# Substitutions in a minibinder against a SocA-like Panacea domain

A phenylalanine stood out at this site, sharing a target helix with acidic and basic side chains. The target was an antitoxin SocA-like Panacea domain-containing protein from Lactobacillales, and the binder had 82 residues.

Target sequence: MPKLKQLANYLVYSYENHTAARFGDNELKLQMLLYFAQRECLALVGEPLFEENFEGWEEGPVLPELHFFFEEDYDPFEPLEMKKLTEREQFILDRTVFAYGQYEGWYLSESARRETSWRKSRTGLAPAAAGPNLLELGDIREDAKKVRLYDTVFDVYLDELEEFEGEVLKP

Starting binder: HEELEEKLEELEEKEEEAIEDFEEKMERVEEAMEEVEESGGEDAEAELAFYQEMYNFLPLNLQSQLKVIKREMKKVREEMAQ

Predicted complex (target, then binder):
Amino acid sequence: MPKLKQLANYLVYSYENHTAARFGDNELKLQMLLYFAQRECLALVGEPLFEENFEGWEEGPVLPELHFFFEEDYDPFEPLEMKKLTEREQFILDRTVFAYGQYEGWYLSESARRETSWRKSRTGLAPAAAGPNLLELGDIREDAKKVRLYDTVFDVYLDELEEFEGEVLKP
Amino acid sequence: HEELEEKLEELEEKEEEAIEDFEEKMERVEEAMEEVEESGGEDAEAELAFYQEMYNFLPLNLQSQLKVIKREMKKVREEMAQ
Repeated sequence: MPKLKQLANYLVYSYENHTAARFGDNELKLQMLLYFAQRECLALVGEPLFEENFEGWEEGPVLPELHFFFEEDYDPFEPLEMKKLTEREQFILDRTVFAYGQYEGWYLSESARRETSWRKSRTGLAPAAAGPNLLELGDIREDAKKVRLYDTVFDVYLDELEEFEGEVLKP
Repeated sequence: HEELEEKLEELEEKEEEAIEDFEEKMERVEEAMEEVEESGGEDAEAELAFYQEMYNFLPLNLQSQLKVIKREMKKVREEMAQ
């Protein structure tokens, strides 16, 4: 969907602005950050950031619509159109990058796979099932309630300030 | 050195844009909070809590952006001095 792609492009833009480093071709990290952005929006707003549903893949929550862009060797970083994103959307995405952008994709993957929403999507798969189940939005909302938003934000901001200062790779 | 001067100008433009974007967003958040308080609607408490989160975050986001931009400017200026 055009909106989902713009949200993903903004995430990459926000990451590169905050770190002075290229995001690169890192689908795993992008998918995990989008999961956490959706969770953040449910926690702060009570509504989903986007309508697309995550599937419970082995590596974590995945948006198949976005995955197919990467499979086709399609450039996911087409020009960002800022005026198509609301300030609320930008805030949620900036906050997500600020909180989680410091972590490698594999760490975010492990973190997401501990959450009930993903685990329920993997549990009980029939041997003949065609594919992975969806993460239920209600389960993501319940996972969002387990995060202490105010305390997490303060802790992450302190860590992020030091990390942004010291973590940009330079020769 | 012309390439380094262009990079420095680009970074200065990014700095100004970040500050302007921050100021615009802060003004709109403050106005939205005032409107919610004056209306006192059923969801006023939840709406104020959301805008308070934005209000608290925007200065930290700007500070993070400026820190990176100023670090990059310092690197360019040091390279120009060589």

Nothing was measured: all structures were computed, and every effect on binding was judged from those models.

At the start, the binder's second helix laid Phe50, Met54 and Phe57 against that phenylalanine, Phe91, and ran on toward target His18 and Ala20. Below, substituted residues are the binder's, and their partners are the target's.

## E53Q

Glu53 formed a salt bridge with Arg95. Set against the starting design, the variant was an equivalent binder in the prediction and was not kept. Gln53 only grazed Phe91 and Arg95, suggesting the bridge was dispensable.

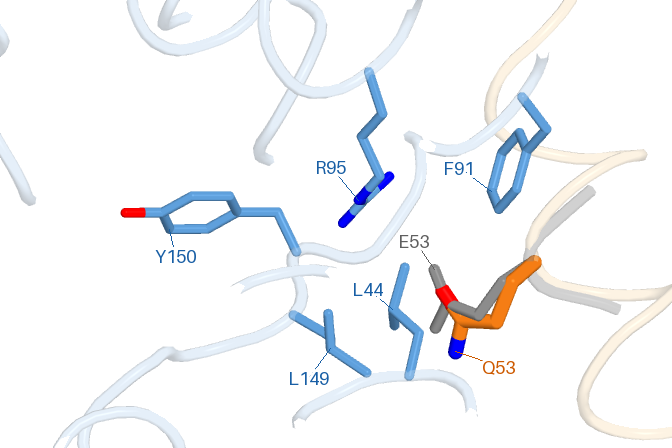
E53Q near target Phe91 and Arg95, with the old side chain gray, the new one orange and target residues blue. Only one of the repeated predictions is pictured each time, with dashes for its possible hydrogen bonds; some don't hold up in repeat predictions, and the text doesn't count them.

## Q65R

Gln65 rested against His18. Carrying Q65R, the binder was predicted to bind better, and it became the running best. Arg65 still lay against His18, while the binder moved and its Lys25 lost a hydrogen bond to target Gln90. These contacts did not explain the gain.

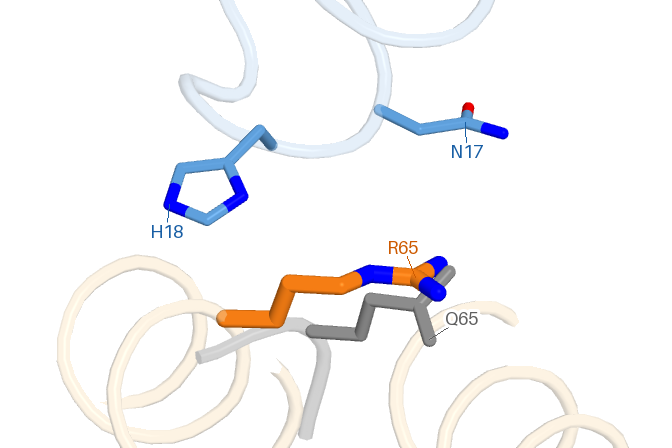
Q65R beside target Asn17 and His18.

## F50L, E53Q, F57L and E72D

Phe50 contacted Val45, Arg88 and Phe91, and Phe57 lay against Phe91, Asp94, Arg95 and Phe98. Glu53 met Leu44 and Arg95, while Glu72 brushed Ala20. With these substitutions, the binder was expected to fall far short of the running best. It could not be placed reliably, plausibly because leucines covered less surface than the rings.

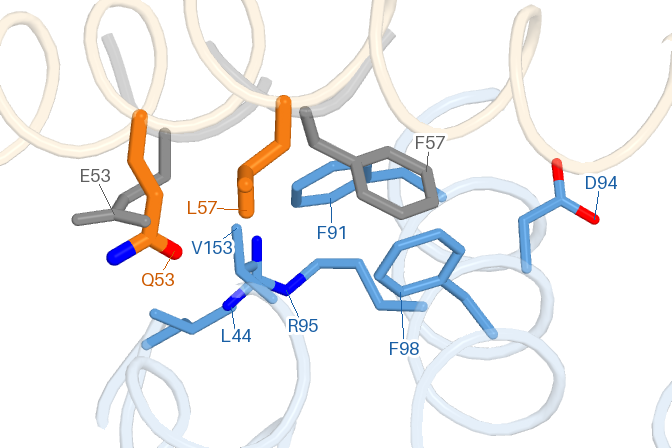
F57L and E53Q overlaid on the earlier pose, near target Phe91, Arg95 and Phe98.

## F57A and N61K

Phe57 spanned Phe91 and Phe98, and Asn61 hydrogen-bonded to His18. The variant looked like a far worse binder in the model. No dependable placement emerged; losing either the ring or the hydrogen bond could have been responsible.

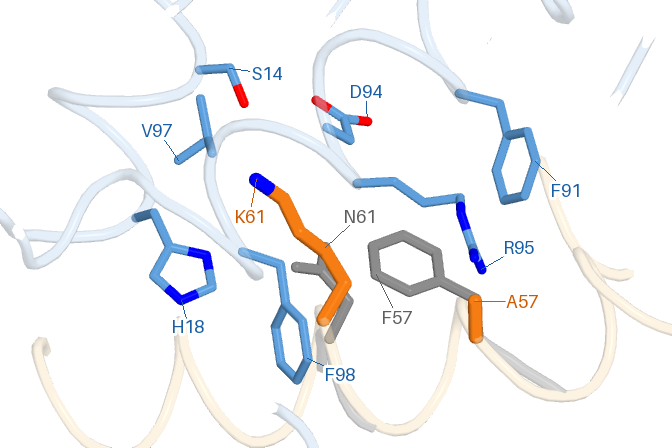
N61K and F57A overlaid on the earlier pose, near target His18, Phe91 and Phe98.

## V68A

Val68 touched Thr19. The variant was computed to be equivalent to the running best and was set aside. Alanine kept the contact, so valine's extra methyl groups apparently added little.

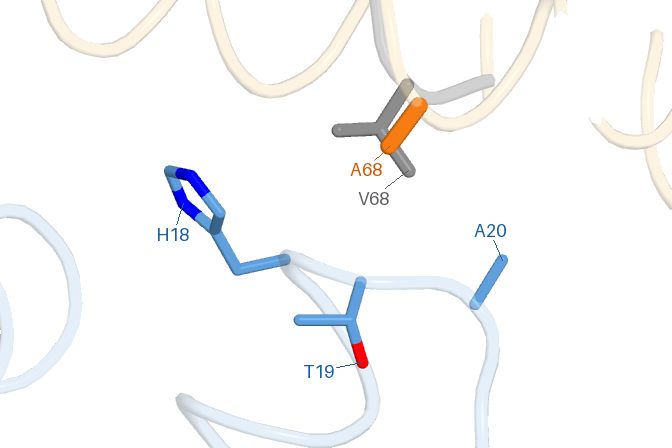
V68A beside target His18, Thr19 and Ala20.

## E53D, F57L, L60M and R71K

Glu53 paired with Arg95, Phe57 met Phe91 and Phe98, Leu60 touched Val153, and Arg71 had no lasting partner. Carrying these substitutions, the binder was predicted to bind far worse. Its placement was uncertain. The missing Phe57 ring was again a suspect, though not isolated.

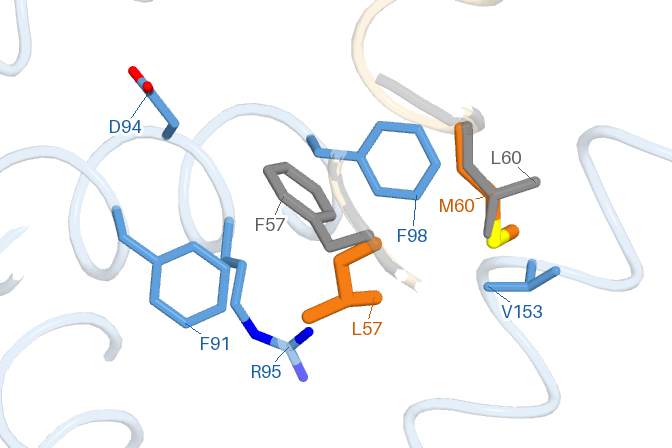
F57L and L60M overlaid on the earlier pose, near target Phe91, Phe98 and Val153.

## F50L and F57N

Both phenylalanines leaned on Phe91. With both replaced, the binder was expected to underperform the running best severely. The model found no convincing arrangement, probably because a smaller and a polar side chain left the hydrophobic patch poorly covered.

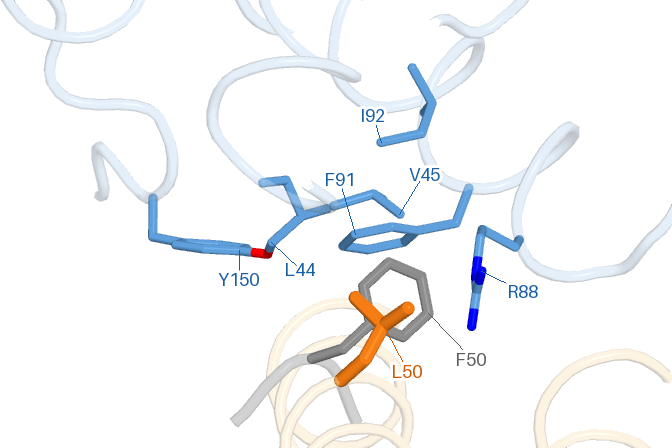
F50L near target Val45, Arg88 and Phe91.

## E6K and E30L

Neither glutamate, both on the first helix, had a persistent target partner. The modelled variant looked like neither a better nor a worse binder and was not kept. The new side chains also stayed clear of the target.

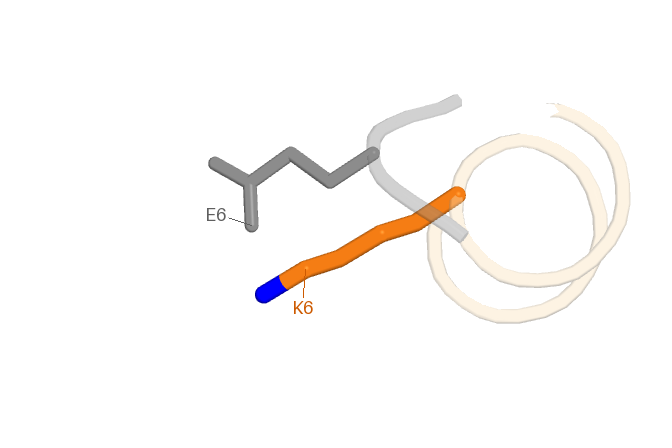
E6K, with no target residue near enough to draw.

## F50Y

Phe50 sat against Val45, Arg88 and Phe91. Set against the running best, the variant was a predicted equal and was not adopted. Tyrosine kept those partners, suggesting that the site accepted a hydroxyl on the ring. Added contacts with target Gln90 and Ala20 brought no evident benefit.

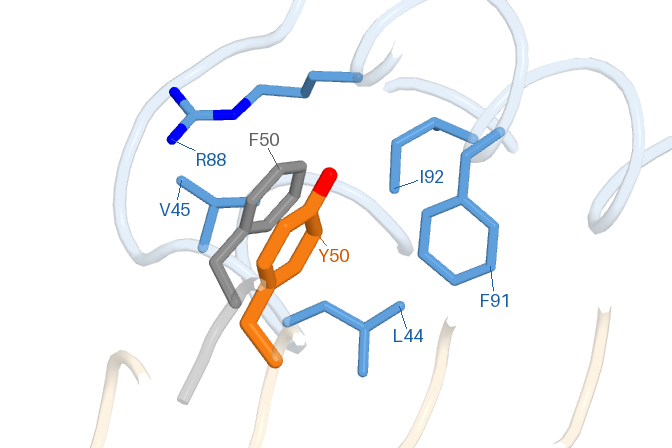
F50Y among target Val45, Arg88 and Phe91.

## R28Q, F57Y, R65N and K67R

Arg28 formed a salt bridge with Glu87, Phe57 contacted Phe91 through Phe98, Arg65 met His18, and Lys67 skimmed Glu160 and Glu163. Carrying these substitutions, the binder bound far worse in the prediction. It had no trustworthy placement, and the tyrosine's effect could not be separated from that of losing the arginines.

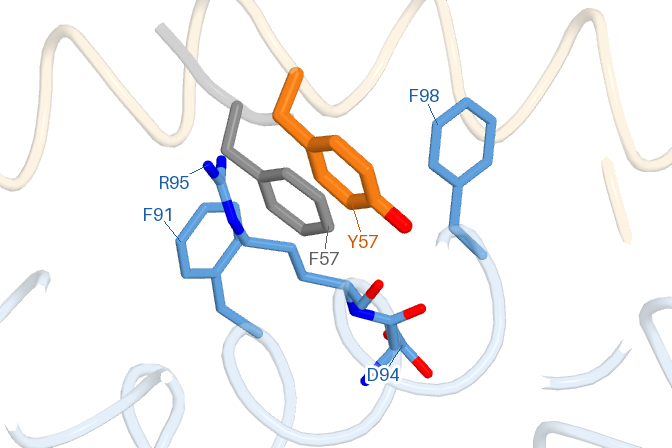
F57Y near target Phe91, Asp94, Arg95 and Phe98.

## F50R

The Phe50 ring lay among Val45, Arg88 and Phe91. With F50R, the binder was expected to trail the running best by a wide margin. Arg50 retained only Val45 and brought positive charge close to Arg88. Repulsion and lost aromatic packing were the likely causes, consistent with tyrosine being tolerated.

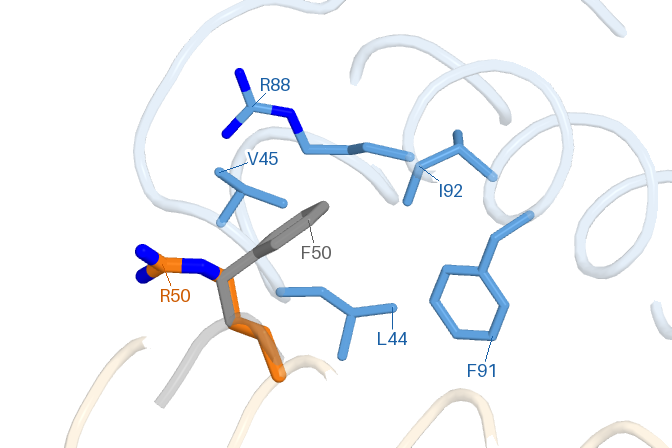
F50R near target Val45, Arg88 and Phe91.

## E12D, R28K, N61R and V68R

Glu12 had no regular partner, Arg28 paired with Glu87, Asn61 hydrogen-bonded to His18, and Val68 touched Thr19. The variant looked like a far worse binder in the model. Lys28 kept the salt bridge, Arg61 turned to Ser14, Asp94 and Phe98, and Arg68 only grazed His18 and Thr19. Binder positions 61 and 64 both lost hydrogen bonds to His18, perhaps because the long arginines displaced the helix.

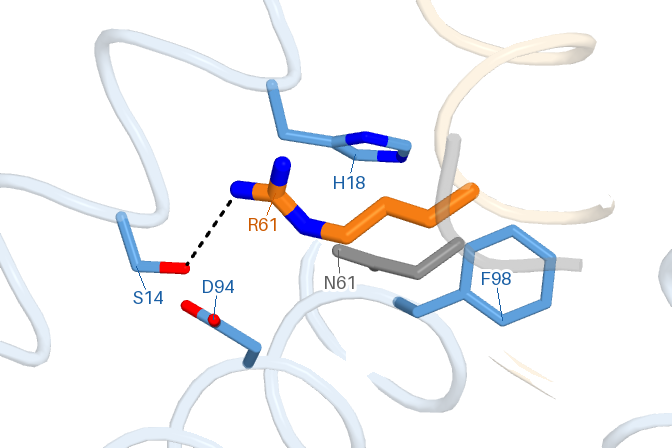
N61R among target Ser14, His18, Asp94 and Phe98.

## V68A and E72Q

Val68 touched Thr19, and Glu72 brushed Ala20. The variant was a stronger predicted binder and became the running best. Ala68 kept Thr19, while Gln72 and binder Lys14 settled against Ala20. Since V68A alone had been neutral, the uncharged glutamine probably helped beside this small nonpolar residue, alone or together with Ala68.

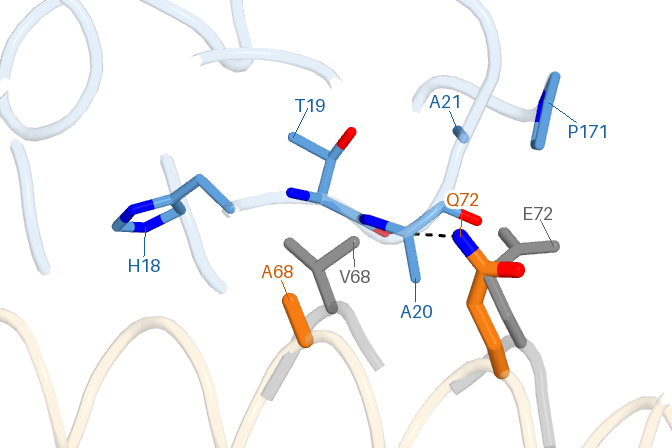
V68A and E72Q beside target Thr19 and Ala20.

## S64E

Ser64 hydrogen-bonded to His18 and touched Phe98. Carrying S64E, the binder was computed to bind worse than the running best. Glutamate touched both residues without the hydrogen bond, and binder Asn61 and Arg65 lost their hold on His18. The larger, charged side chain seemed a poor fit.

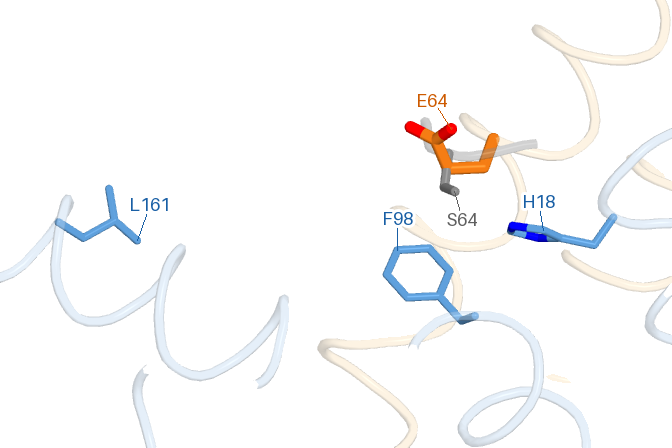
S64E near target His18 and Phe98.

## M54L, R65Y, I69A and K75E

Met54 lay against Phe91, Arg65 met His18, Ile69 skimmed Ala20, and Lys75 had no stable partner. With these substitutions, the binder was expected to underperform greatly. Leu54 kept Phe91, Tyr65 moved to Asn17, and Ala69 lost touch. The binder also gave up its Ser64 hydrogen bond to His18 and its Lys25 salt bridge to Asp94. No single substitution could be blamed.

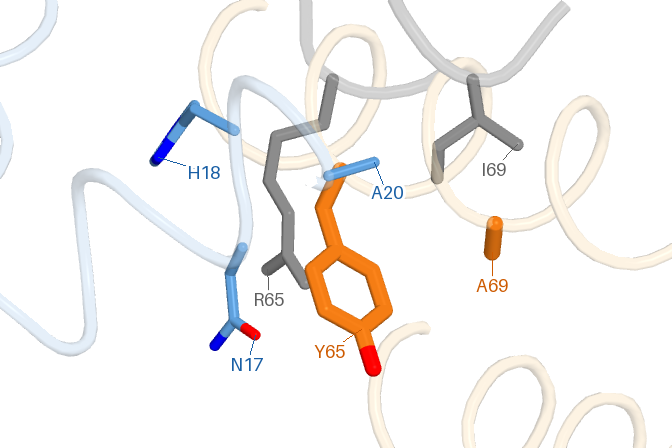
R65Y and I69A near target Asn17, His18 and Ala20.

## E13Q and S64E

Glu13 made no consistent target contact, while Ser64 met His18 and Phe98. The modelled variant looked like a worse binder than the running best. Gln13 remained unengaged, and Glu64 again lacked the His18 hydrogen bond, this time lying near the like-charged Glu160. S64E alone had given a similar result, making it the probable cause.

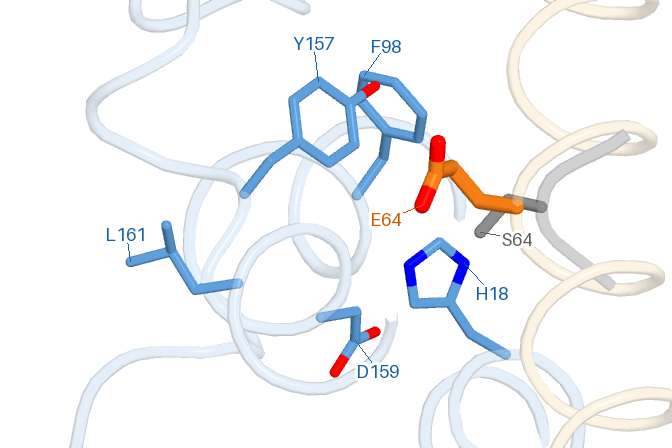
S64E near target His18, Phe98 and Asp159.

## A18F, E23A, E24G and E38A

None of these first-helix residues had a steady target partner. Set against the running best, the variant was a stronger predicted binder and replaced it. Only Phe18 reached the target, resting on Asn17, while binder Lys25 and Arg28 gained contacts around Glu87 and Gln90. The ring may have extended the interface, but removing negative charge near an acidic target could also have helped.

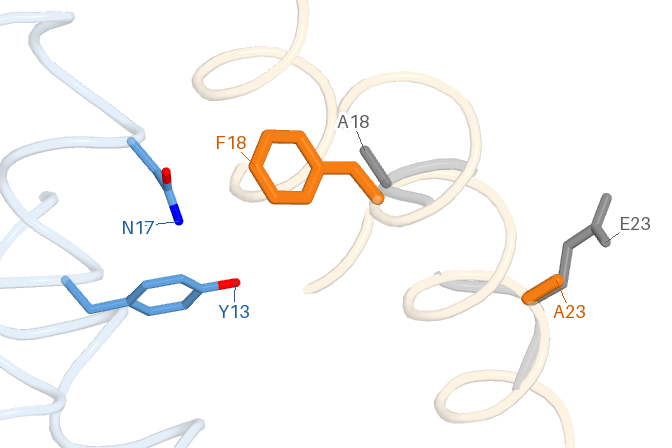
A18F and E23A near target Tyr13 and Asn17, with the old binder overlaid on the new pose.

## The final design

That variant was the overall best, carrying A18F, E23A, E24G, E38A, Q65R, V68A and E72Q. It was predicted to bind far better than the start, with a confidently modelled interface.

Final binder: HEELEEKLEELEEKEEEFIEDFAGKMERVEEAMEEVEASGGEDAEAELAFYQEMYNFLPLNLQSRLKAIKRQMKKVREEMAQ

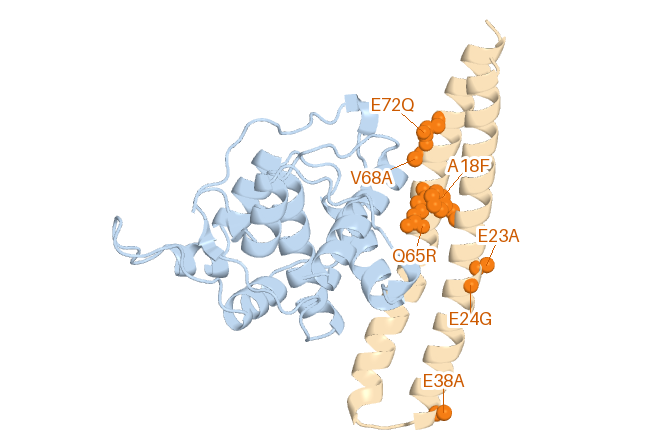
The final complex, with the target pale blue, the binder pale orange and side chains differing from the start as orange spheres.

## What this target wants

The predictions favored aromatic cover for target Phe91: phenylalanine or tyrosine at binder position 50, and phenylalanine at 57, reaching Phe98. Every variant replacing Phe57 fared far worse, although each carried other substitutions.

Around target His18, they favored the compact hydrogen-bonding binder residues Asn61 and Ser64. Binder Arg65 helped, and in the final model it engaged Tyr10 and Asp94. Binder Arg28 paired with Glu87, whereas the Glu53 salt bridge appeared optional. At the edges, the favored combinations included binder Ala68 with neutral Gln72 near target Ala20, and binder Phe18 against Asn17.

The clearest things to avoid, by these predictions, were arginine at binder position 50, beside target Arg88, and glutamate at binder position 64, beside target His18 and Phe98.